Target, a transporter-associated domain-containing protein from Megamonas funiformis: MPSIDDEDEDPQIIERQDGTWLVDGLISIEEFKEKFDIEELPEEDRDHFHTLGGFVVSYLGHIPTASEHFVWDEFRFEVVDMDRVRVDKILITRIPAPEEPLE

Starting design, a 92-residue minibinder: NEEYEEEIDEFAKKYLGPDGEYKNPKIVKELIKDLSKDQIEVIKKIEKLAKEKGVNYKRLIVRAKLLFDAGYSANVVLKIAKNLIEEEAAQQ

A model of the two together, with the target as the first chain:
């Protein structure tokens, strides 16, 4: 039987010492949502993406380059690495609540 | 105009000559032979939208093929193509 489901073939979520996460783009949307307590991602029902990398491209509307980023909800998504036209690694940062404008 | 444009240029050599025209009359058949019905409909929409905006469609169709081969969904590929068409049309 395939031992292909061993650790070296599974997409990973790696928490870094500064509290950010380095996440493989092939991680399933369901696993990503469960890890970060997300109910639904934008455009999920329309764009039919199944991986975090697919979501990133769906949100940006183009194939990104490394260092491109966006903020959605309380999360910053930064493209760290590309594998040809696929997003390979994403850095996830939880953003403090948006600052209220000064009154 | 980033590193992925180089990949598209290399991939495009399979279908397009240096002038951006199809290499031969059967190239379109080769391009679509492994695509699903939904993917072929996206190709048709890209061609139609690009022509309506006066934008060259052949490289866009080749790009769509590359993205389908990479596993992107039909709706995501269409979204990317629409954005590229609008960007190019705005530069005219």
């Amino acid at each position: 039987m395939p031992s292909i489901d061993d650790e070296d073939e599974d997409p990973q979520i790696i928490e870094r010492q500064d509290g950010t996460w380095l996440v493989d783009g092939l991680i399933s949307i369901e696993e990503f949502k469960e890890k970060f307590d997300i109910e639904e991602l934008p455009e999920e029902d329309r764009d039919h993406f199944h991986t975090l990398g697919g979501f990133v491209v769906s949100y940006l509307g183009h194939i990104p380059t490394a260092s491109e980023h966006f903020v959605w909800d309380e999360f910053r998504f930064e493209v760290v690495d590309m594998d040809r036209v696929r997003v390979d690694k994403i850095l996830i940062t939880r953003i403090p609540a948006p600052e209220e404008p000064l009154e | 105009n980033e590193e992925y444009e180089e990949e598209i240029d290399e991939f495009a050599k399979k279908y397009l000559g240096p002038d951006g025209e199809y290499k031969n009359p059967k190239i379109v058949k080769e391009l679509i032979k492994d695509l699903s019905k939904d993917q072929i409909e996206v190709i048709k929409k890209i061609e139609k939208l690009a022509k309506e905006k006066g934008v060259n469609y052949k490289r866009l169709i080749v790009r769509a093929k590359l993205l389908f081969d990479a596993g992107y969904s039909a709706n995501v590929v269409l979204k990317i193509a629409k954005n590229l068409i609008e960007e190019e049309a705005a530069q005219q």

The site centred on a hydrophobic patch formed by the target's Val57, Ile63 and Val85, flanked by its charged Asp47 and Arg84. The binder covered it with helices 1, 4 and 5 and the loop carrying Tyr72. All structures and effects described here came from computational prediction, and none was confirmed by experiment.

The first variant combined Y4W and L67D. Tyr4, in helix 1, had rested on target Ile63 and Pro64, and Leu67, in helix 4, on target Ile63 and Val85. The pair was predicted to diminish binding greatly. Trp4 still made hydrophobic contacts, but Asp67 only grazed target Ile63, and a carboxylate beside that nonpolar patch was probably costly to desolvate.

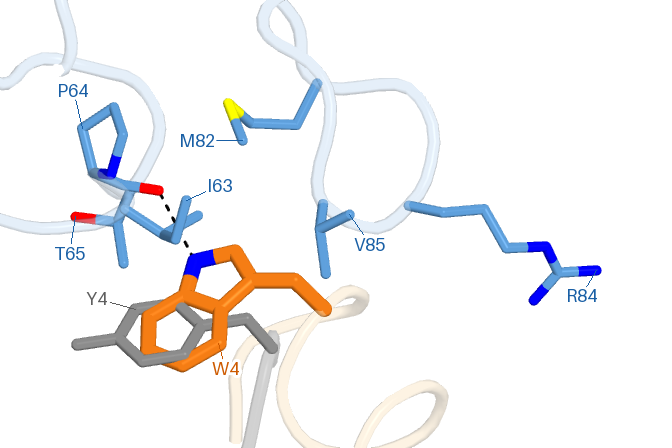
Y4W near target Ile63, Pro64 and Val85, with the old side chain gray, the new one orange and target residues blue. Here and below, any dashes link polar atoms that lie close in one sampled model; the text counts only contacts that most of the models share.

Next came Y4E and Y72L. Tyr4 had met target Ile63 and Pro64, while Tyr72 had lain across target Val57, Ile63 and Val85, hydrogen-bonding to the Val85 backbone. Predicted binding diminished. Glu4 kept only target Ile63 and Leu72 only target Val57. Leucine lacks tyrosine's reach and hydroxyl, a plausible cause, though either substitution could have contributed.

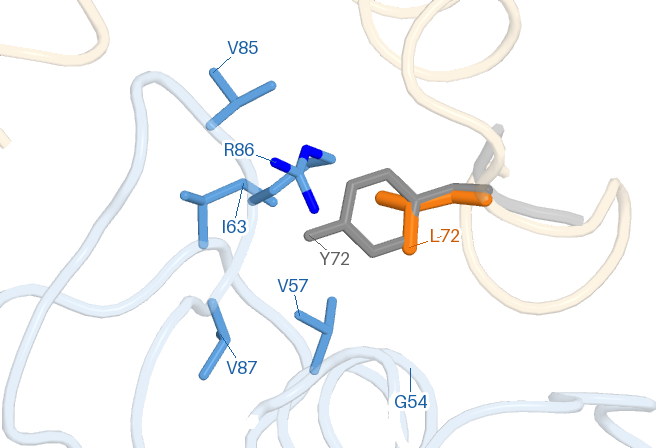
Y72L beside target Val57, Ile63 and Val85.

L66I and N75G changed a helix 4 leucine touching target Val85 and a helix 5 asparagine that met target Asp47 and hydrogen-bonded to the Arg46 backbone. Modelled binding was essentially unchanged. Ile66 retained its contact while Gly75 made almost none, suggesting that the asparagine's bond was dispensable.

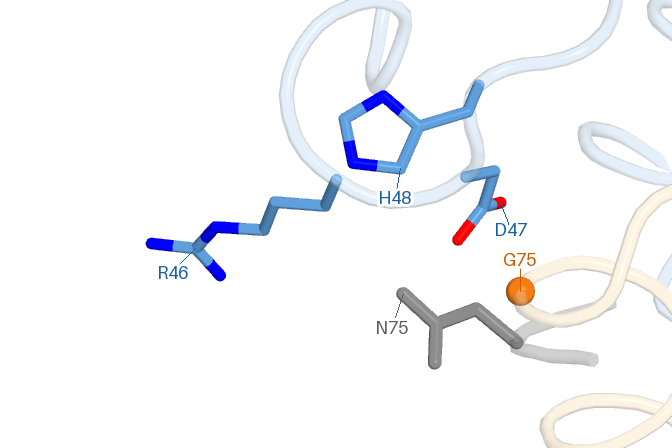
N75G next to target Arg46, Asp47 and His48.

L67F was paired with V76M. Leu67 had covered target Ile63 and Val85, and Val76, in helix 5, had sat against target Asp47 and Ser58. This variant was predicted to diminish binding sharply. Phe67 kept the same partners, but Met76 reached target Gly61 and His62, the binder shifted, and its Lys79 lost a salt bridge to target Asp47. Methionine may have been too long for the space.

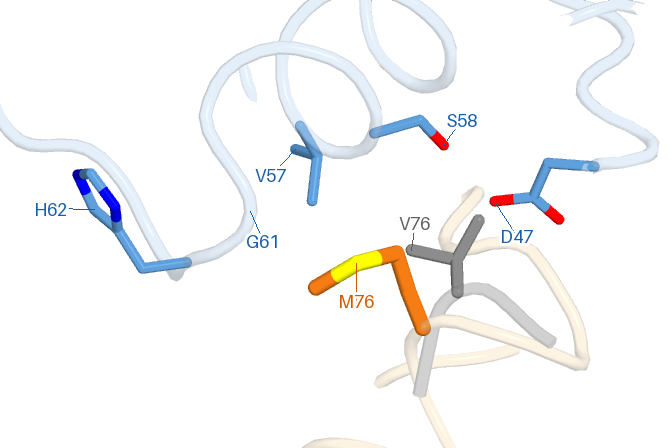
V76M among target Asp47, Val57, Ser58, Gly61 and His62.

E7D and V76D altered Val76 again, along with Glu7 of helix 1, which had formed a salt bridge with target Arg84 and a hydrogen bond to the Val85 backbone. Computed binding was greatly diminished. Asp7 lost both polar links. Asp76 hydrogen-bonded to target Ser58 but lay close to target Asp47, and repulsion could explain why the binder's Ser73, Asn75 and Lys79 lost polar contacts nearby.

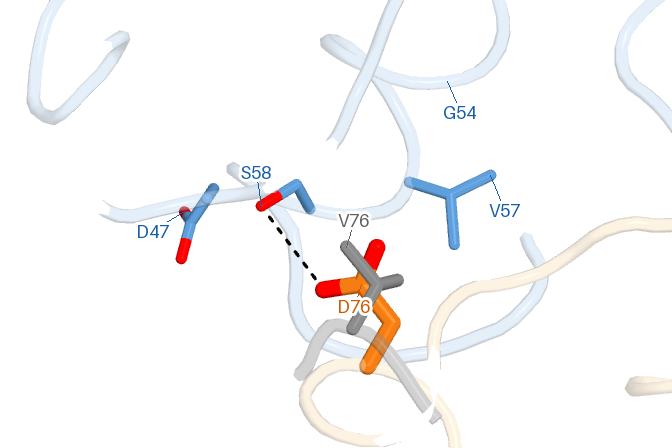
V76D beside target Asp47 and Ser58.

With E7P and L67F, the residues replaced were Glu7, the partner of target Arg84, and Leu67, over target Ile63 and Val85. Binding was predicted to stay about level. Pro7 touched target Arg84 without the polar links, and Phe67 preserved the leucine's contacts. The salt bridge thus seemed unnecessary, and the tolerance of Phe67 pointed to Met76 as the earlier problem.

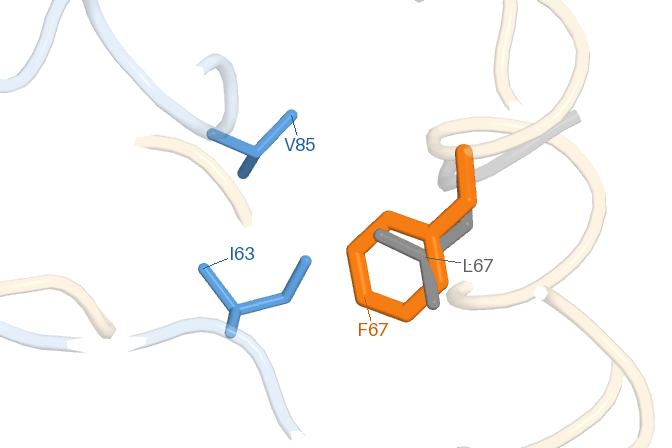
L67F against target Ile63 and Val85.

Y4F and L67M replaced two residues that shared target Ile63, with Tyr4 also touching target Pro64 and Leu67 target Val85. The prediction showed little change in binding. Phe4 now covered target Ile63 and Val85, and Met67 only Ile63, so the patch apparently remained adequately buried.

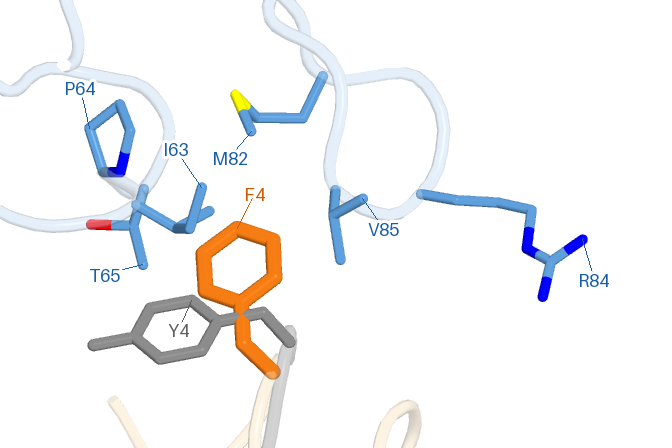
Y4F near target Ile63, Pro64 and Val85.

Y72I came with N83R. Tyr72 had spanned the hydrophobic patch, and Asn83, in helix 5, had hydrogen-bonded to the backbone of target Gly61. Predicted binding diminished severely. The binder could not be placed reliably, leaving no new contacts to interpret. Losing the ring was a plausible cause, but its effect could not be separated from the arginine's.

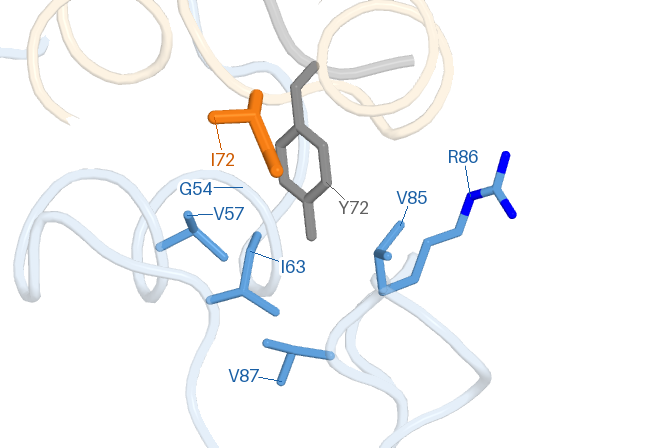
Y72I with target Val57, Ile63 and Val85.

In E7Q with I80S, the old glutamate had paired with target Arg84, and Ile80, in helix 5, had leaned on target Val57 and Ile63. Expected binding held steady. Gln7 kept the hydrogen bond to target Val85, while Ser80 made little contact. Tyr72 gained a bond to the backbone of target Val87, which may have offset the lost packing.

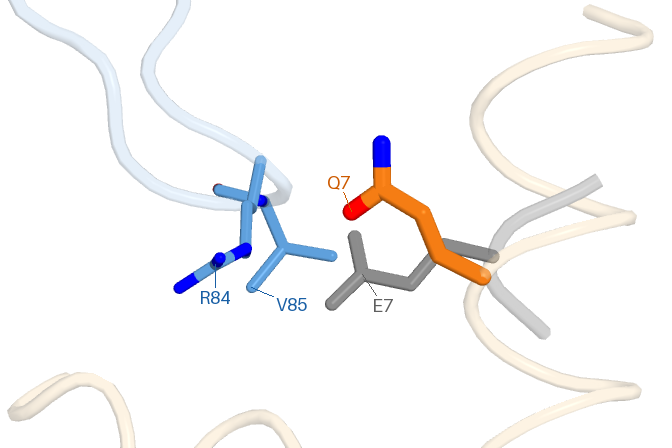
E7Q beside target Arg84 and Val85.

E2Q and L66I involved Glu2, a helix 1 residue without lasting target contact, and Leu66, which touched target Val85. Together they were predicted to neither boost nor diminish binding appreciably. Gln2 stayed off the interface and Ile66 kept the same partner, as suited a conservative exchange.

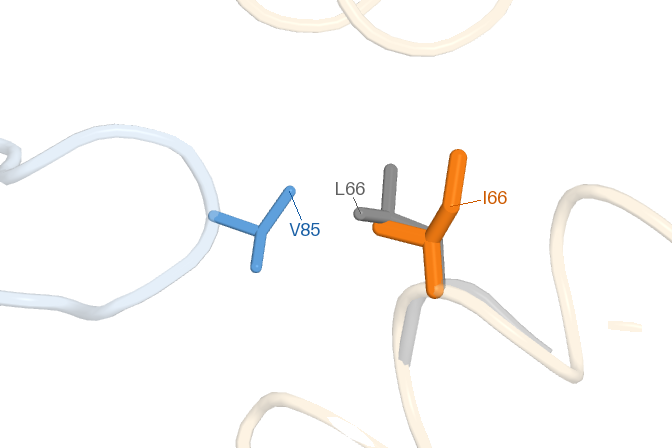
L66I against target Val85.

E2L and E7Q revisited the noncontacting Glu2 and the salt bridge from Glu7 to target Arg84. Modelled binding hardly moved. Leu2 found no stable partner, and Gln7 still met target Arg84 and the Val85 backbone, further evidence that position 7 needed no charge.

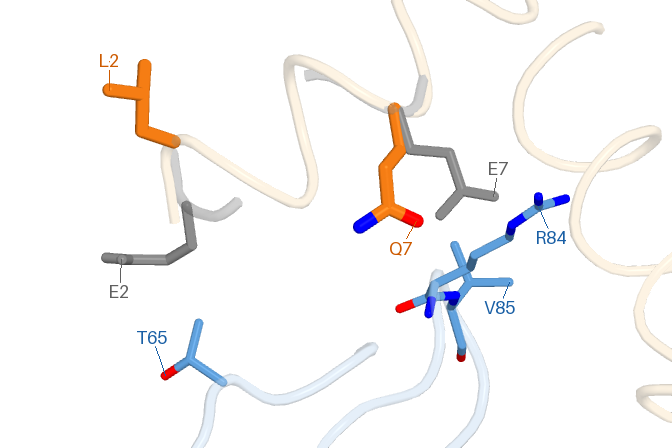
E7Q and E2L with target Thr65, Arg84 and Val85.

A70L and Y72L changed Ala70 of helix 4, which had only brushed target Val85 and Arg86, and the tyrosine lying across the patch. The combination was predicted to diminish binding greatly. No dependable binding arrangement emerged, so contacts could not explain the result, although it fitted the other losses seen on replacing Tyr72.

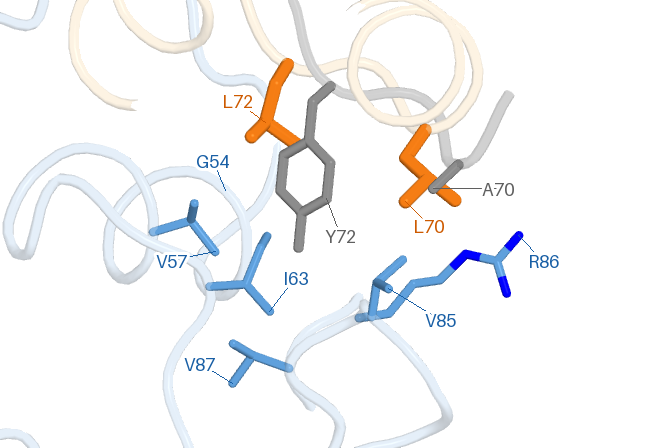
Y72L and A70L near target Val57, Ile63, Val85 and Arg86.

I8E in helix 1 and I43L in helix 3 replaced residues with no persistent target contact. Computed binding remained much the same. Glu8 merely skimmed target Val85 and Leu43 stayed clear, so both were probably too peripheral to matter.

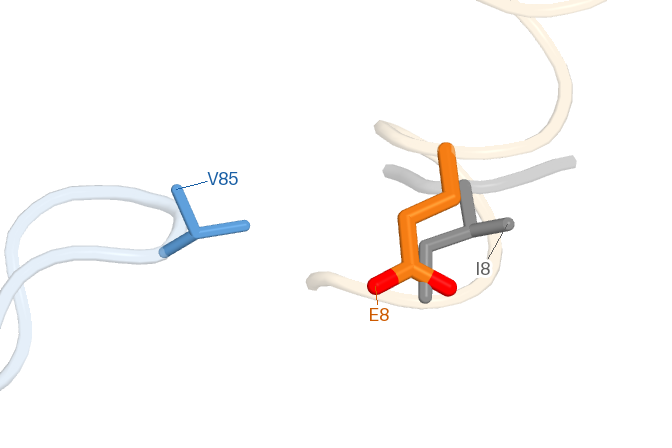
I8E near target Val85.

Y72L was then combined with I80Q. Both old residues had contacted target Val57 and Ile63, and the tyrosine also Val85. Predicted binding was much diminished. The binder moved, with Leu72 settling on target Val57, Gly61 and His62, Gln80 making no stable contact, and Leu67 leaving target Val85. Removing both sets of contacts likely left the binder poorly anchored.

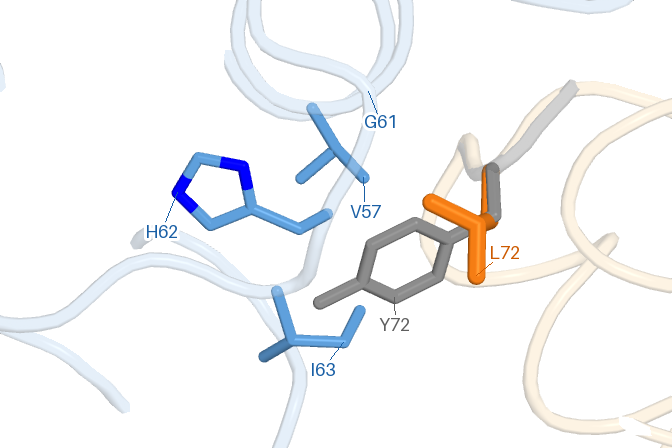
Y72L near target Val57, Gly61, His62 and Ile63, with the old binder superimposed on the new pose.

Y4L and A70T, still made on the starting design, replaced the tyrosine on target Ile63 and Pro64 and the alanine that scarcely reached target Val85 and Arg86. They were predicted to boost binding, and both were carried forward in the best design so far. Leu4 kept target Ile63, while Thr70 packed against target Val85 and Arg86 and made a backbone hydrogen bond to the latter. The fuller contact at position 70 seemed the likelier source of the gain, though neither substitution was tested alone.

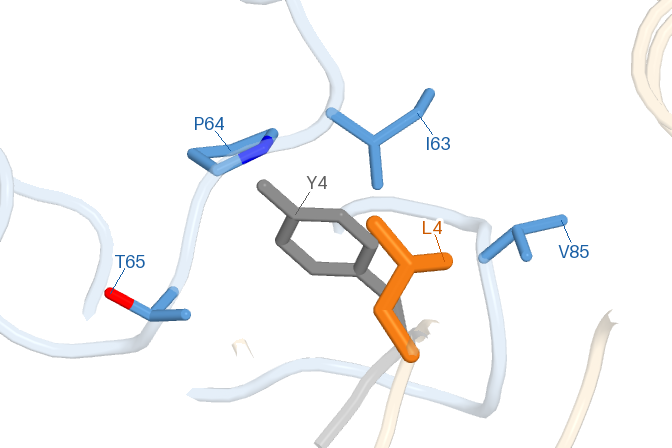
Y4L beside target Ile63, Pro64 and Val85.

On that background, L66M and G71I replaced the leucine touching target Val85 and a loop glycine without steady contact. Binding was predicted to diminish steeply. Met66 nearly lost its partner, and although Ile71 reached target Arg86, Thr70 lost its packing and hydrogen bond there. Glycine permits backbone angles that isoleucine resists, so the loop may have been strained.

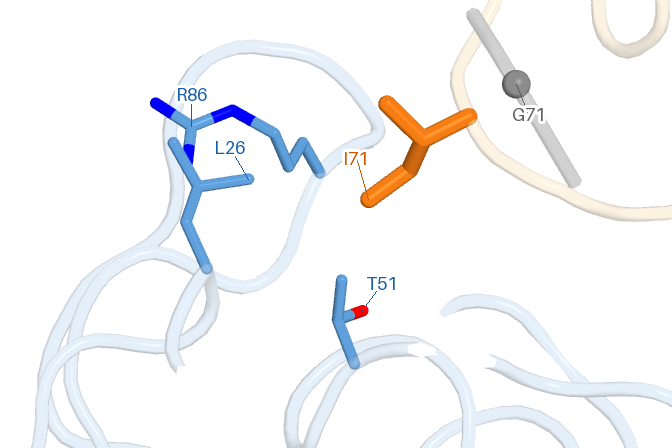
G71I near target Leu26, Thr51 and Arg86.

E7Y and I80V followed. In the best design so far, Glu7 simply rested on target Arg84, and Ile80 touched target Val57, His62 and Ile63. The prediction was a boost in binding, and both substitutions were kept. Tyr7 covered target Arg84 and Val85, while Val80 retained only His62. Thr70 lost its hydrogen bond, but Leu4 gained target Val85, and Tyr72 added target Gly54 and a bond to the Val87 backbone. Better burial of target Val85, more room for Tyr72, or both may have been responsible.

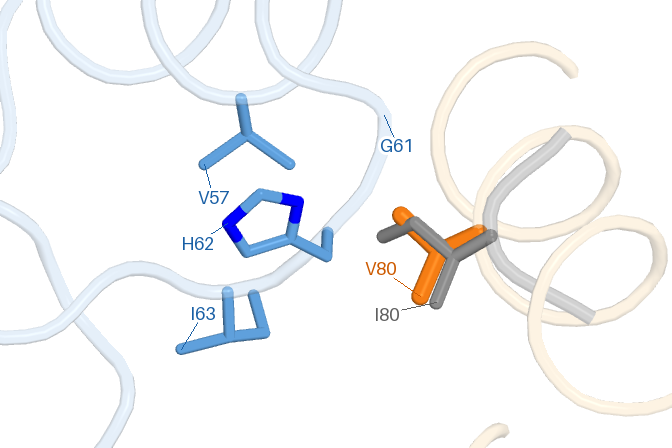
I80V among target Val57, Gly61, His62 and Ile63.

Y72L and K79L were made on this new design. Tyr72 had spanned the patch and bonded to the backbones of target Val85 and Val87; Lys79, in helix 5, had engaged target Asp47 and the Ser58 backbone. Modelled binding diminished greatly. Leu72 touched only target Val57 and Leu79 only target Ser58, probably too little packing to replace the ring and the polar links.

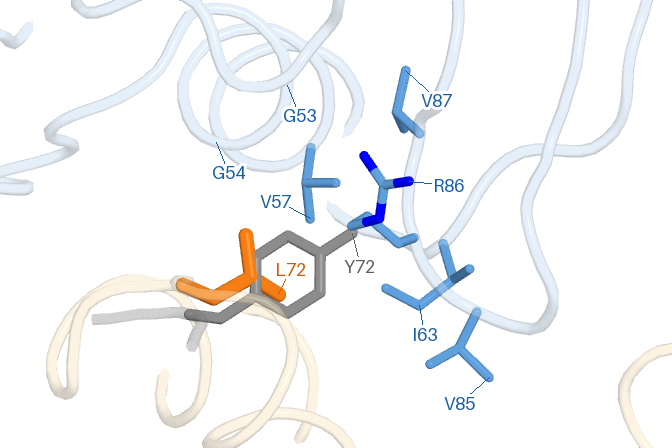
Y72L with target Gly54, Val57, Ile63, Val85 and Val87.

L67W and V76S replaced the leucine on target Ile63 and Val85 and the valine now against target Asp47 and Val57. This pair was predicted to diminish binding markedly. Trp67 kept its partners, but Leu4 lost target Ile63 and Tyr7 lost target Val85, suggesting crowding by the indole. Ser76 hydrogen-bonded to target Asp47 but gave up the valine's packing, which may also have been costly.

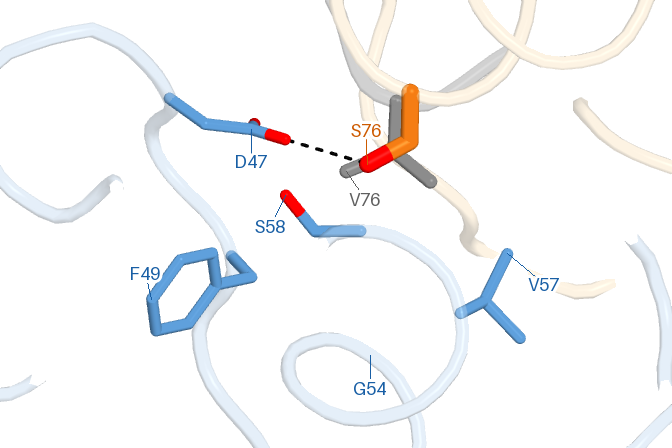
V76S near target Asp47, Val57 and Ser58.

The best design overall carried Y4L, E7Y, A70T and I80V, had a confidently modelled interface, and was predicted to bind far better than the start: NEELEEYIDEFAKKYLGPDGEYKNPKIVKELIKDLSKDQIEVIKKIEKLAKEKGVNYKRLIVRAKLLFDTGYSANVVLKVAKNLIEEEAAQQ

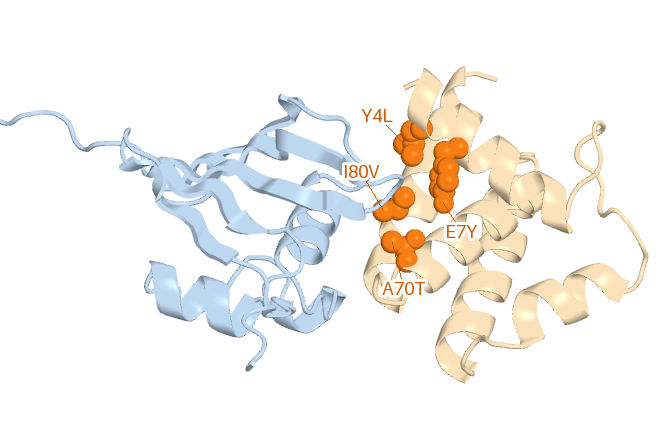
The final complex, with the target pale blue, the binder pale orange and the side chains changed by Y4L, E7Y, A70T and I80V as orange spheres.

The predictions favored a binder that covered the target's Val57, Ile63 and Val85 while hydrogen-bonding to the exposed backbone nearby. The binder's Tyr72 did both, and every variant lacking it fared worse, although each carried a second substitution. Around it, the preferred arrangement had hydrophobic residues of moderate size at binder positions 4, 66 and 67, tyrosine at 7 over target Arg84 and Val85, and threonine at 70 against target Val85 and Arg86. Along helix 5, it had compact valines at 76 and 80, with Lys79 pairing with target Asp47 and Asn83 bonding to the backbone of target Gly61. Binder positions 2, 8, 43 and 75 tolerated the changes tried, and the salt bridge from position 7 appeared expendable.

As far as paired substitutions could show, the predictions argued against an aliphatic residue at binder position 72, aspartate or tryptophan at 67, a long, acidic or small polar side chain at 76, and a branched residue in place of Gly71.